The target is a DUF1987 domain-containing protein from a Bacteroidales bacterium. The site is a mostly helical surface of hydrophobic, polar and charged side chains, and the binder is a nanobody.

Target sequence: MNNLFVDATSITPRVEFSKHENIFRIEGKSLPEDVKNFYLPLIQWFDQYKLDPNPTTNLFIDLEYFNTSSSKMILIILNKIRDIQKNGYQVLVIWSYPPHDVEIEESGEEFAELLNIPFQFISKS

Starting nanobody: QVQLVESGGGLVQAGGSLRLSCTASGYIFDFDGWAWYRQAPGKERELVAAIFENGREEYADSVKGRFTISRDNTKNTVSLQMDSLKPEDTAVYYCNAVTFDDDLLDVIDFWGQGTQVTVSS

In silico complex, binder last:
């Protein structure tokens, strides 16, 4: 399965998905001008990956900021993680947030409750 | 019900060209993206080219400069012009169309049945 790598910009996050290296990371800022265009490749990558996933999948979400349209796309990706868990594989979402950013932390908590999948919350110092 | 139908596959000698076409019929969506995928025997399906609603195009590194994706929204058609074909381009090529569904919080993928492309040396 091919890797997906996207360089960060000032308005779009860095993305690194590798089945072979067991790396699943989205980090930076998410304010894409065309949110569907940016996130569609990420969603399609996970739709393929979930058909034969690794025994353990740790998804790192390390976003300093994201807008409402990005949050919908992130939720779609997290639903793919939930599908993996439902098929009997181990999953963990590692949700990092800036220190004192209550809104980013609360968004992660809301996703965790909605999806009922395991999260680990990390306040970045 | 949406159906995608591929055409234009076949046998071609190395260095030759083929043009694949895929037409959507049935209940027509305004798709958010179109793509061509290919699958060689014993290999995973891989992205070849994609074109999005905003006109942005993406290509696999192995086909850059040789393949061109295009779409015609008036005919609900996506095409793949394949030039300078190599034996390693031999695969079943699948048309894919995708739309977002806000109610399901997911994408809806539509797939064609595939068309065989064979490049002989």
């Amino acid at each position: 399965m091919n890797n997906l790598f996207v360089d960060a910009t000032s308005i779009t996050p860095r993305v690194e998905f590798s089945k072979h290296e067991n790396i699943f990371r989205i980090e930076g800022k998410s304010l894409p001008e065309d949110v569907k265009n940016f996130y569609l490749p990420l969603i399609q990558w996970f739709d393929q990956y979930k058909l034969d996933p690794n025994p353990t999948t740790n998804l790192f979400i390390d976003l300093e900021y994201f807008n409402t349209s990005s949050s919908k796309m992130i939720l779609i990706i997290l639903n793919k993680i939930r599908d993996i868990q439902k098929n009997g594989y181990q999953v963990l979402v590692i949700w990092s947030y800036p220190p004192h950013d209550v809104e980013i932390e609360e968004s992660g908590e809301e996703f965790a409750e909605l999806l009922n999948i395991p999260f680990q919350f990390i306040s970045k110092s | 019900q949406v159906q995608l139908v591929e055409s234009g596959g076949g046998l071609v000698q190395a260095g030759g060209s083929l043009r694949l076409s895929c037409t959507a019929s049935g209940y027509i969506f305004d798709f958010d993206g179109w793509a061509w995928y290919r699958q060689a025997p014993g290999k995973e399906r891989e992205l070849v080219a994609a074109i999005f609603e905003n006109g942005r195009e993406e290509y696999a590194d192995s086909v850059k400069g040789r393949f061109t994706i295009s779409r015609d929204n008036t005919k609900n058609t996506v095409s793949l012009q394949m030039d300078s074909l190599k034996p390693e381009d031999t695969a079943v090529y699948y048309c894919n169309a995708v739309t977002f569904d806000d109610d399901l919080l997911d994408v809806i993928d539509f797939w064609g049945q595939g068309t065989q492309v064979t490049v002989s040396s």

Residues are numbered sequentially along each chain, not by an antibody scheme. Every structure, gain, loss and tie here is computed rather than measured.

## Asn54Gly/Asn96Pro

Problem: The binder's Asn54, in CDR2, rests against target Asn37, while Asn96, in CDR3, grazes target Gln44. What does Asn54Gly/Asn96Pro do?

Solution: Predicted affinity is lower, so the starting sequence remains the working design. No reliable pose emerges. Glycine can loosen a backbone and proline can strain one, but either change could be responsible.

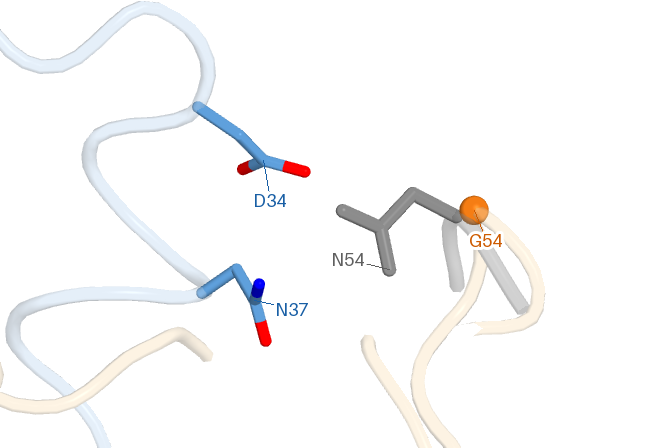
Asn54Gly laid onto the earlier pose near target Asp34 and Asn37, with the old residue gray, the new one orange and target residues blue. These views use one predicted model apiece and draw its polar contacts as dashes; a bond that most other predictions lack is treated as absent in the text.

## Phe52Tyr

Problem: Phe52, in CDR2, lies against target Leu40 and Pro41. What happens when Phe52Tyr adds a hydroxyl?

Solution: The variant is a far better predicted binder and becomes the working design. Tyrosine keeps both contacts, and framework Leu47 gains a backbone hydrogen bond to target Asn2. The hydroxyl may suit the polar surroundings, though the contacts don't fully explain so large a gain.

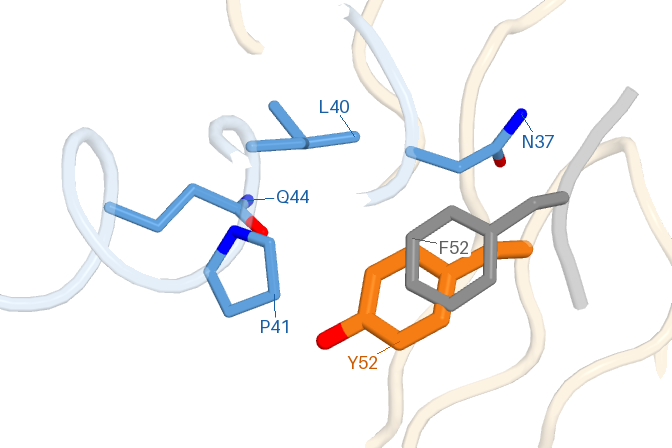
Phe52Tyr beside target Asn37, Leu40, Pro41 and Gln44.

## Glu58Gln/Phe100Trp

Problem: Glu58, in CDR2, brushes target Pro41. Phe100, in CDR3, nestles among target Lys36, Leu40, Ile43, Met73 and Ile76. How does Glu58Gln/Phe100Trp fare?

Solution: It scores far below the working design. Trp100 keeps the same neighbours, and Gln58 skims target Leu4 and Pro41. Binder Tyr37 even gains contact with target Gln48, and binder Asp102 a salt bridge to target Lys36. The contacts don't explain the loss, though the larger ring may fit awkwardly.

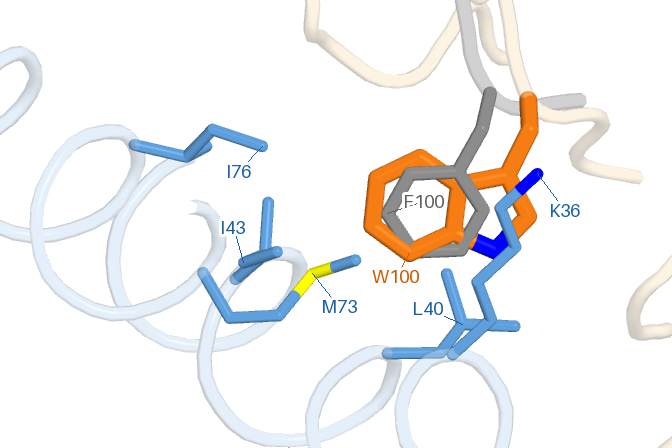
Phe100Trp among target Lys36, Leu40, Ile43, Met73 and Ile76.

## Phe100Tyr/Asp106His

Problem: Phe100 occupies that largely hydrophobic patch. Asp106, also in CDR3, forms a salt bridge with target Lys80 but sits near the like-charged target Asp47. What comes of Phe100Tyr/Asp106His?

Solution: This is a much poorer predicted binder, with no dependable pose. Burying a hydroxyl, losing the salt bridge, or both could be the cause.

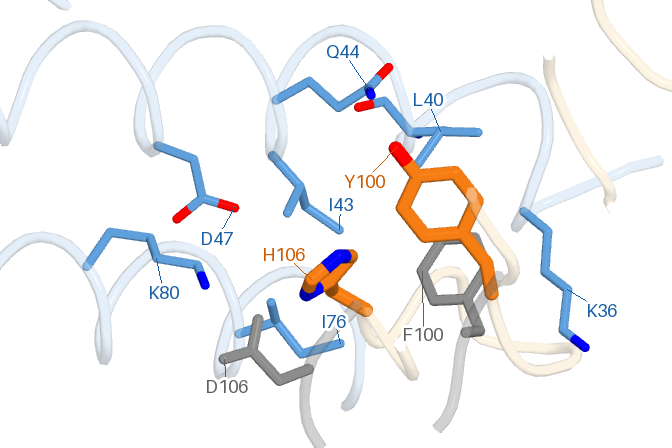
Phe100Tyr/Asp106His laid onto the earlier pose, with target residues including Leu40, Asp47 and Lys80.

## Val98Gly

Problem: Val98, in CDR3, leans on target Leu40. What if Val98Gly removes its side chain?

Solution: The change is predicted to be strongly deleterious, and the binder's placement becomes uncertain. Glycine probably leaves a gap against the leucine and makes the loop more flexible.

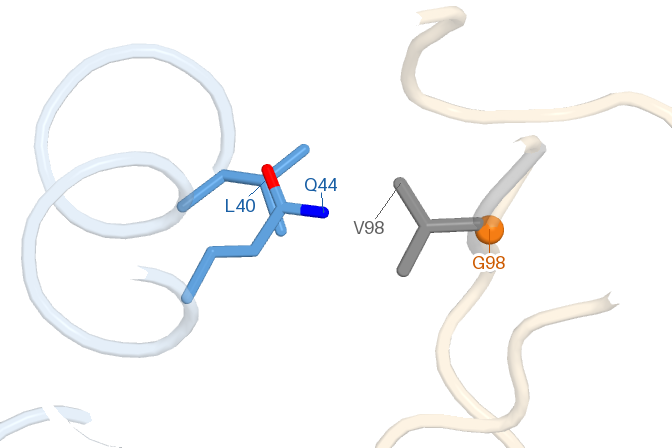
Val98Gly laid onto the earlier pose beside target Leu40 and Gln44.

## Asn96Ser/Asp106Met

Problem: In the working design's CDR3, Asn96 hydrogen-bonds to target Gln44, and Asp106 pairs with target Lys80. What is the effect of Asn96Ser/Asp106Met?

Solution: Predicted affinity is far lower, and no trustworthy pose results. Serine may be too short for the hydrogen bond, and methionine cannot form a salt bridge, but their effects aren't separated here.

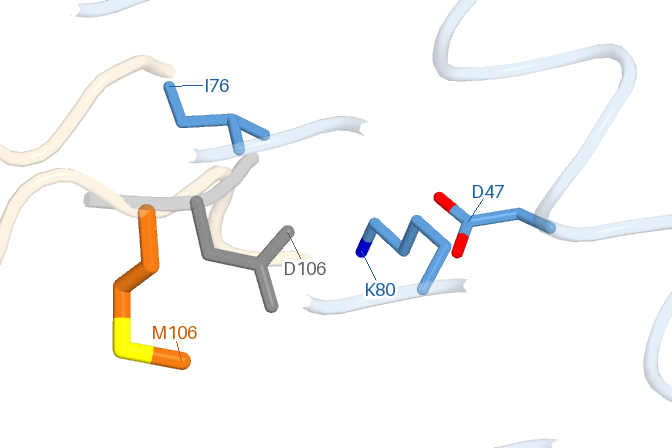
Asp106Met near target Asp47, Ile76 and Lys80.

## Glu58Asn

Problem: Glu58, in CDR2, only just reaches target Pro41. Does Glu58Asn, which shortens it and removes its charge, matter?

Solution: The change is predicted to be neutral and isn't kept. Asn58 has no lasting target contact, and target Gln44 trades its hydrogen bond with binder Asn96 for one with Tyr52. Position 58 appears peripheral.

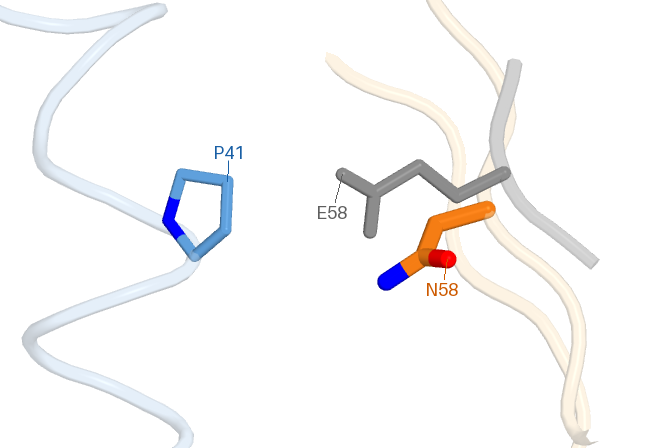
Glu58Asn near target Pro41.

## Leu104Ile

Problem: Leu104, in CDR3, makes no consistent contact with the target. What does moving its branch point with Leu104Ile do?

Solution: The variant scores about level with the working design, so leucine stays. Isoleucine doesn't engage the target either, which likely explains the tie.

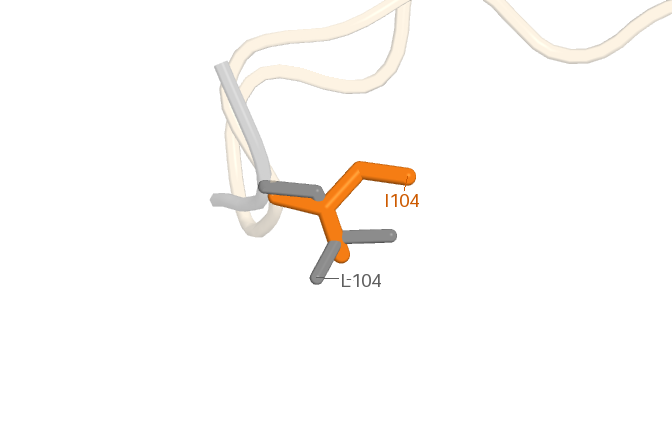
Leu104Ile, with no target residue close enough to draw.

## Asp32Glu/Phe100Leu

Problem: Asp32, in CDR1, lightly touches target Lys36, Asn37 and Leu40, while Phe100 covers the hydrophobic patch. How does Asp32Glu/Phe100Leu compare?

Solution: It is far inferior by the score and can't be placed with confidence. Leucine may underfill the patch, and the longer glutamate may disturb its edge.

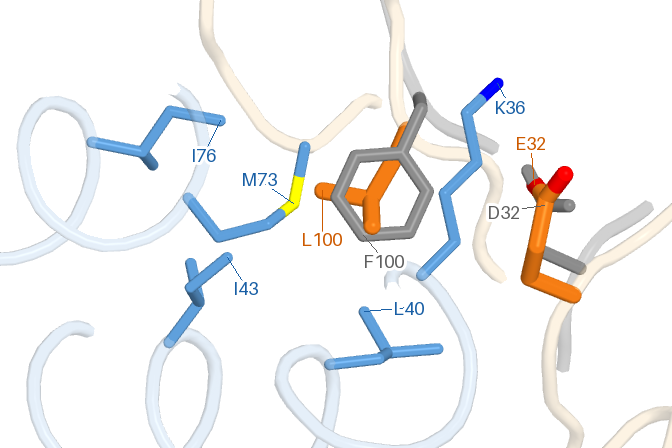
Asp32Glu/Phe100Leu with target Lys36, Leu40, Ile43, Met73 and Ile76.

## Phe100Leu

Problem: Phe100 touches target Lys36, Leu40, Ile43, Met73 and Ile76. What does Phe100Leu do alone?

Solution: It gives a poorer predicted binder, though the drop is smaller than with Asp32Glu included. Leu100 adds a backbone hydrogen bond to target Lys36 but loses Leu40 and Ile76. Hydrophobicity alone seems insufficient, since the flat ring spans more of the patch.

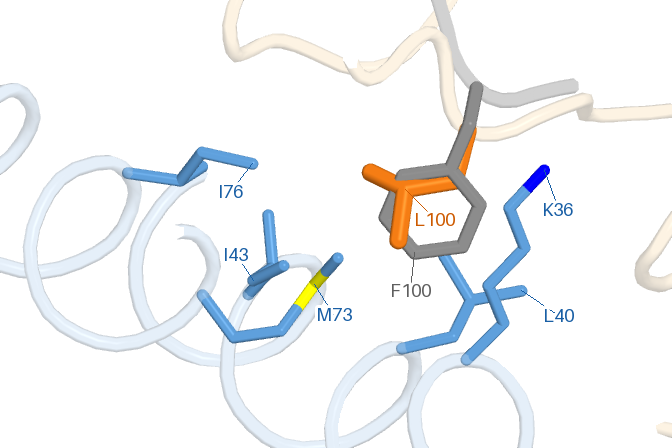
Phe100Leu among target Lys36, Leu40, Ile43, Met73 and Ile76.

## Asp106Tyr

Problem: The binder's Asp106 faces both an opposite charge, target Lys80, and a like charge, target Asp47. How does the uncharged ring of Asp106Tyr fare?

Solution: Predicted affinity is much lower, with no convincing pose. The salt bridge may be worth more than the repulsion costs, which fits the histidine and methionine variants too. Added bulk could also contribute.

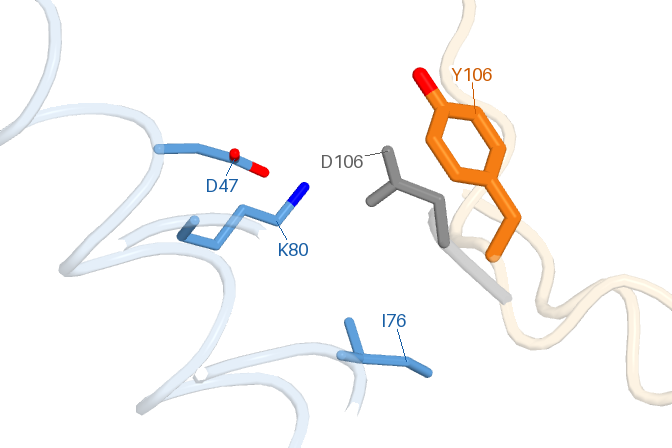
Asp106Tyr near target Asp47, Ile76 and Lys80.

## Val107Ile

Problem: Val107, in CDR3, sits against target Ile43. What does the extra carbon of Val107Ile bring?

Solution: Predicted affinity is about unchanged, and valine stays. Ile107 also reaches target Leu40, and binder Tyr52 meets target Asn37. However, framework Glu44 loses its salt bridge to target Lys19, and Leu47 its hydrogen bond to target Asn2. The gains and losses may cancel.

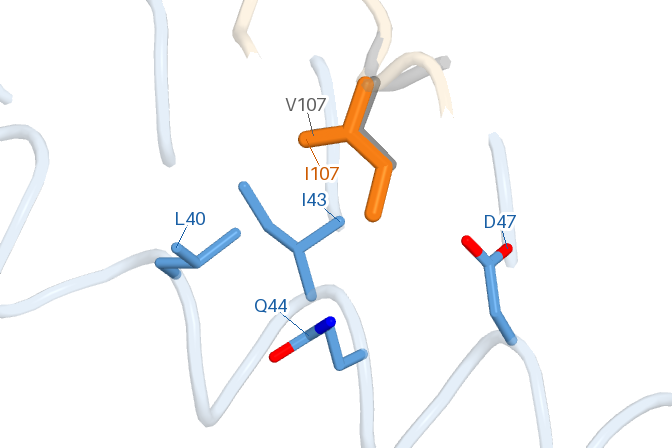
Val107Ile beside target Leu40, Ile43, Gln44 and Asp47.

## Phe29Ser/Asp109Asn

Problem: Phe29, in CDR1, has no stable target contact, and Asp109, in CDR3, lies close to target Asp47. What follows from Phe29Ser/Asp109Asn?

Solution: The variant scores far above the working design, and both changes are carried forward. Ser29 stays off the target, while Asn109 hydrogen-bonds to target Gln44 in place of binder Asn96. Relief of charge repulsion is a plausible reason, although neither change is tested alone.

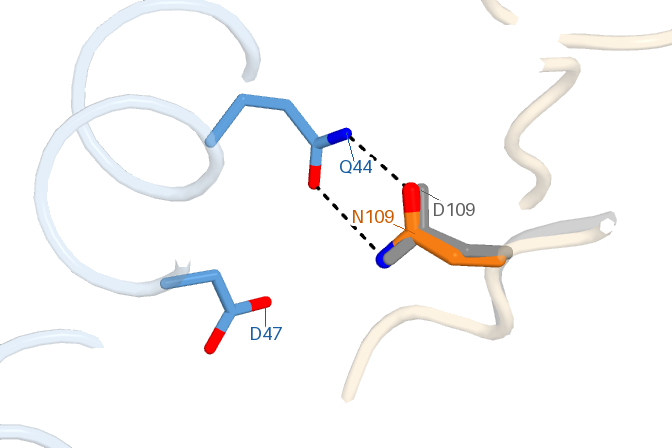
Asp109Asn beside target Gln44 and Asp47.

## Arg56Ser/Val98Thr

Problem: Arg56, in CDR2, hydrogen-bonds to the backbone of target Asn37, and Val98 now rests on target Leu40 and Gln44. What does Arg56Ser/Val98Thr do?

Solution: The pair is predicted to be deleterious. Ser56 loses the hydrogen bond, and Thr98 only grazes its neighbours. Binder Asn109 switches from target Gln44 to Asp47, and binder Tyr37 meets target Gln48. The lost bond or a polar group against the leucine could each account for the drop.

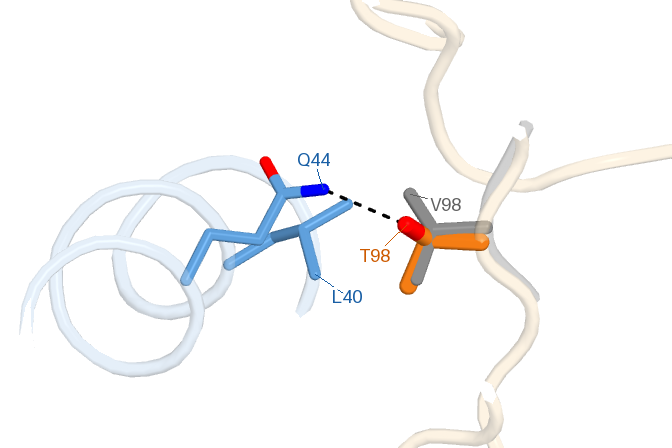
Val98Thr beside target Leu40 and Gln44.

## Phe100Trp/Asp106Tyr

Problem: In CDR3, Phe100 still covers the hydrophobic patch, and Asp106 still pairs with target Lys80. How does Phe100Trp/Asp106Tyr fare in this background?

Solution: It is a far poorer predicted binder. Trp100 keeps the patch contacts and binder Val107 reaches target Leu40, but Tyr106 finds no lasting partner. The missing salt bridge probably contributes, while tryptophan's share is unresolved.

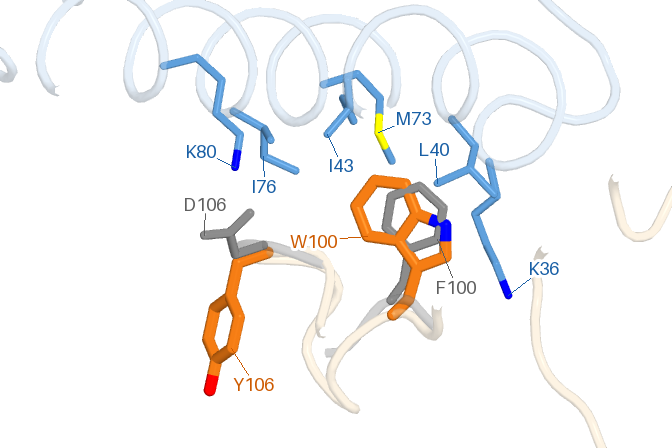
Phe100Trp/Asp106Tyr with target residues including Leu40, Ile43, Ile76 and Lys80.

## What this target wants

The best design overall is Phe29Ser/Phe52Tyr/Asp109Asn, a far better predicted binder than the start, with a confidently modelled interface.

Final sequence: QVQLVESGGGLVQAGGSLRLSCTASGYISDFDGWAWYRQAPGKERELVAAIYENGREEYADSVKGRFTISRDNTKNTVSLQMDSLKPEDTAVYYCNAVTFDDDLLDVINFWGQGTQVTVSS

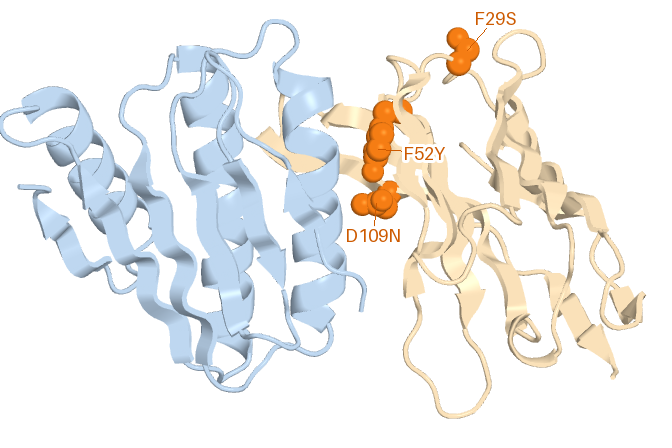
The final complex, with the target pale blue, the binder pale orange and the Phe29Ser/Phe52Tyr/Asp109Asn side chains as orange spheres.

The predictions favor a closely fitted hydrophobic core. Binder Phe100 spans the patch around target Leu40, Ile43 and Ile76, and Val98 supplies a small nonpolar side chain beside it. Over target Leu40 and Pro41, tyrosine is preferred to phenylalanine at binder position 52.

Around that core, they favor an acid at binder position 106 for target Lys80. Less certainly, they favor a neutral amide at 109 near target Gln44 and Asp47, and arginine at 56 reaching target Asn37. Binder positions 58, 104 and 107 tolerate the modest changes tried.

The changes to avoid are those that replace Phe100, remove the charge from Asp106, or strip Val98 of its nonpolar side chain. Every such variant scores lower, though many carry a second change.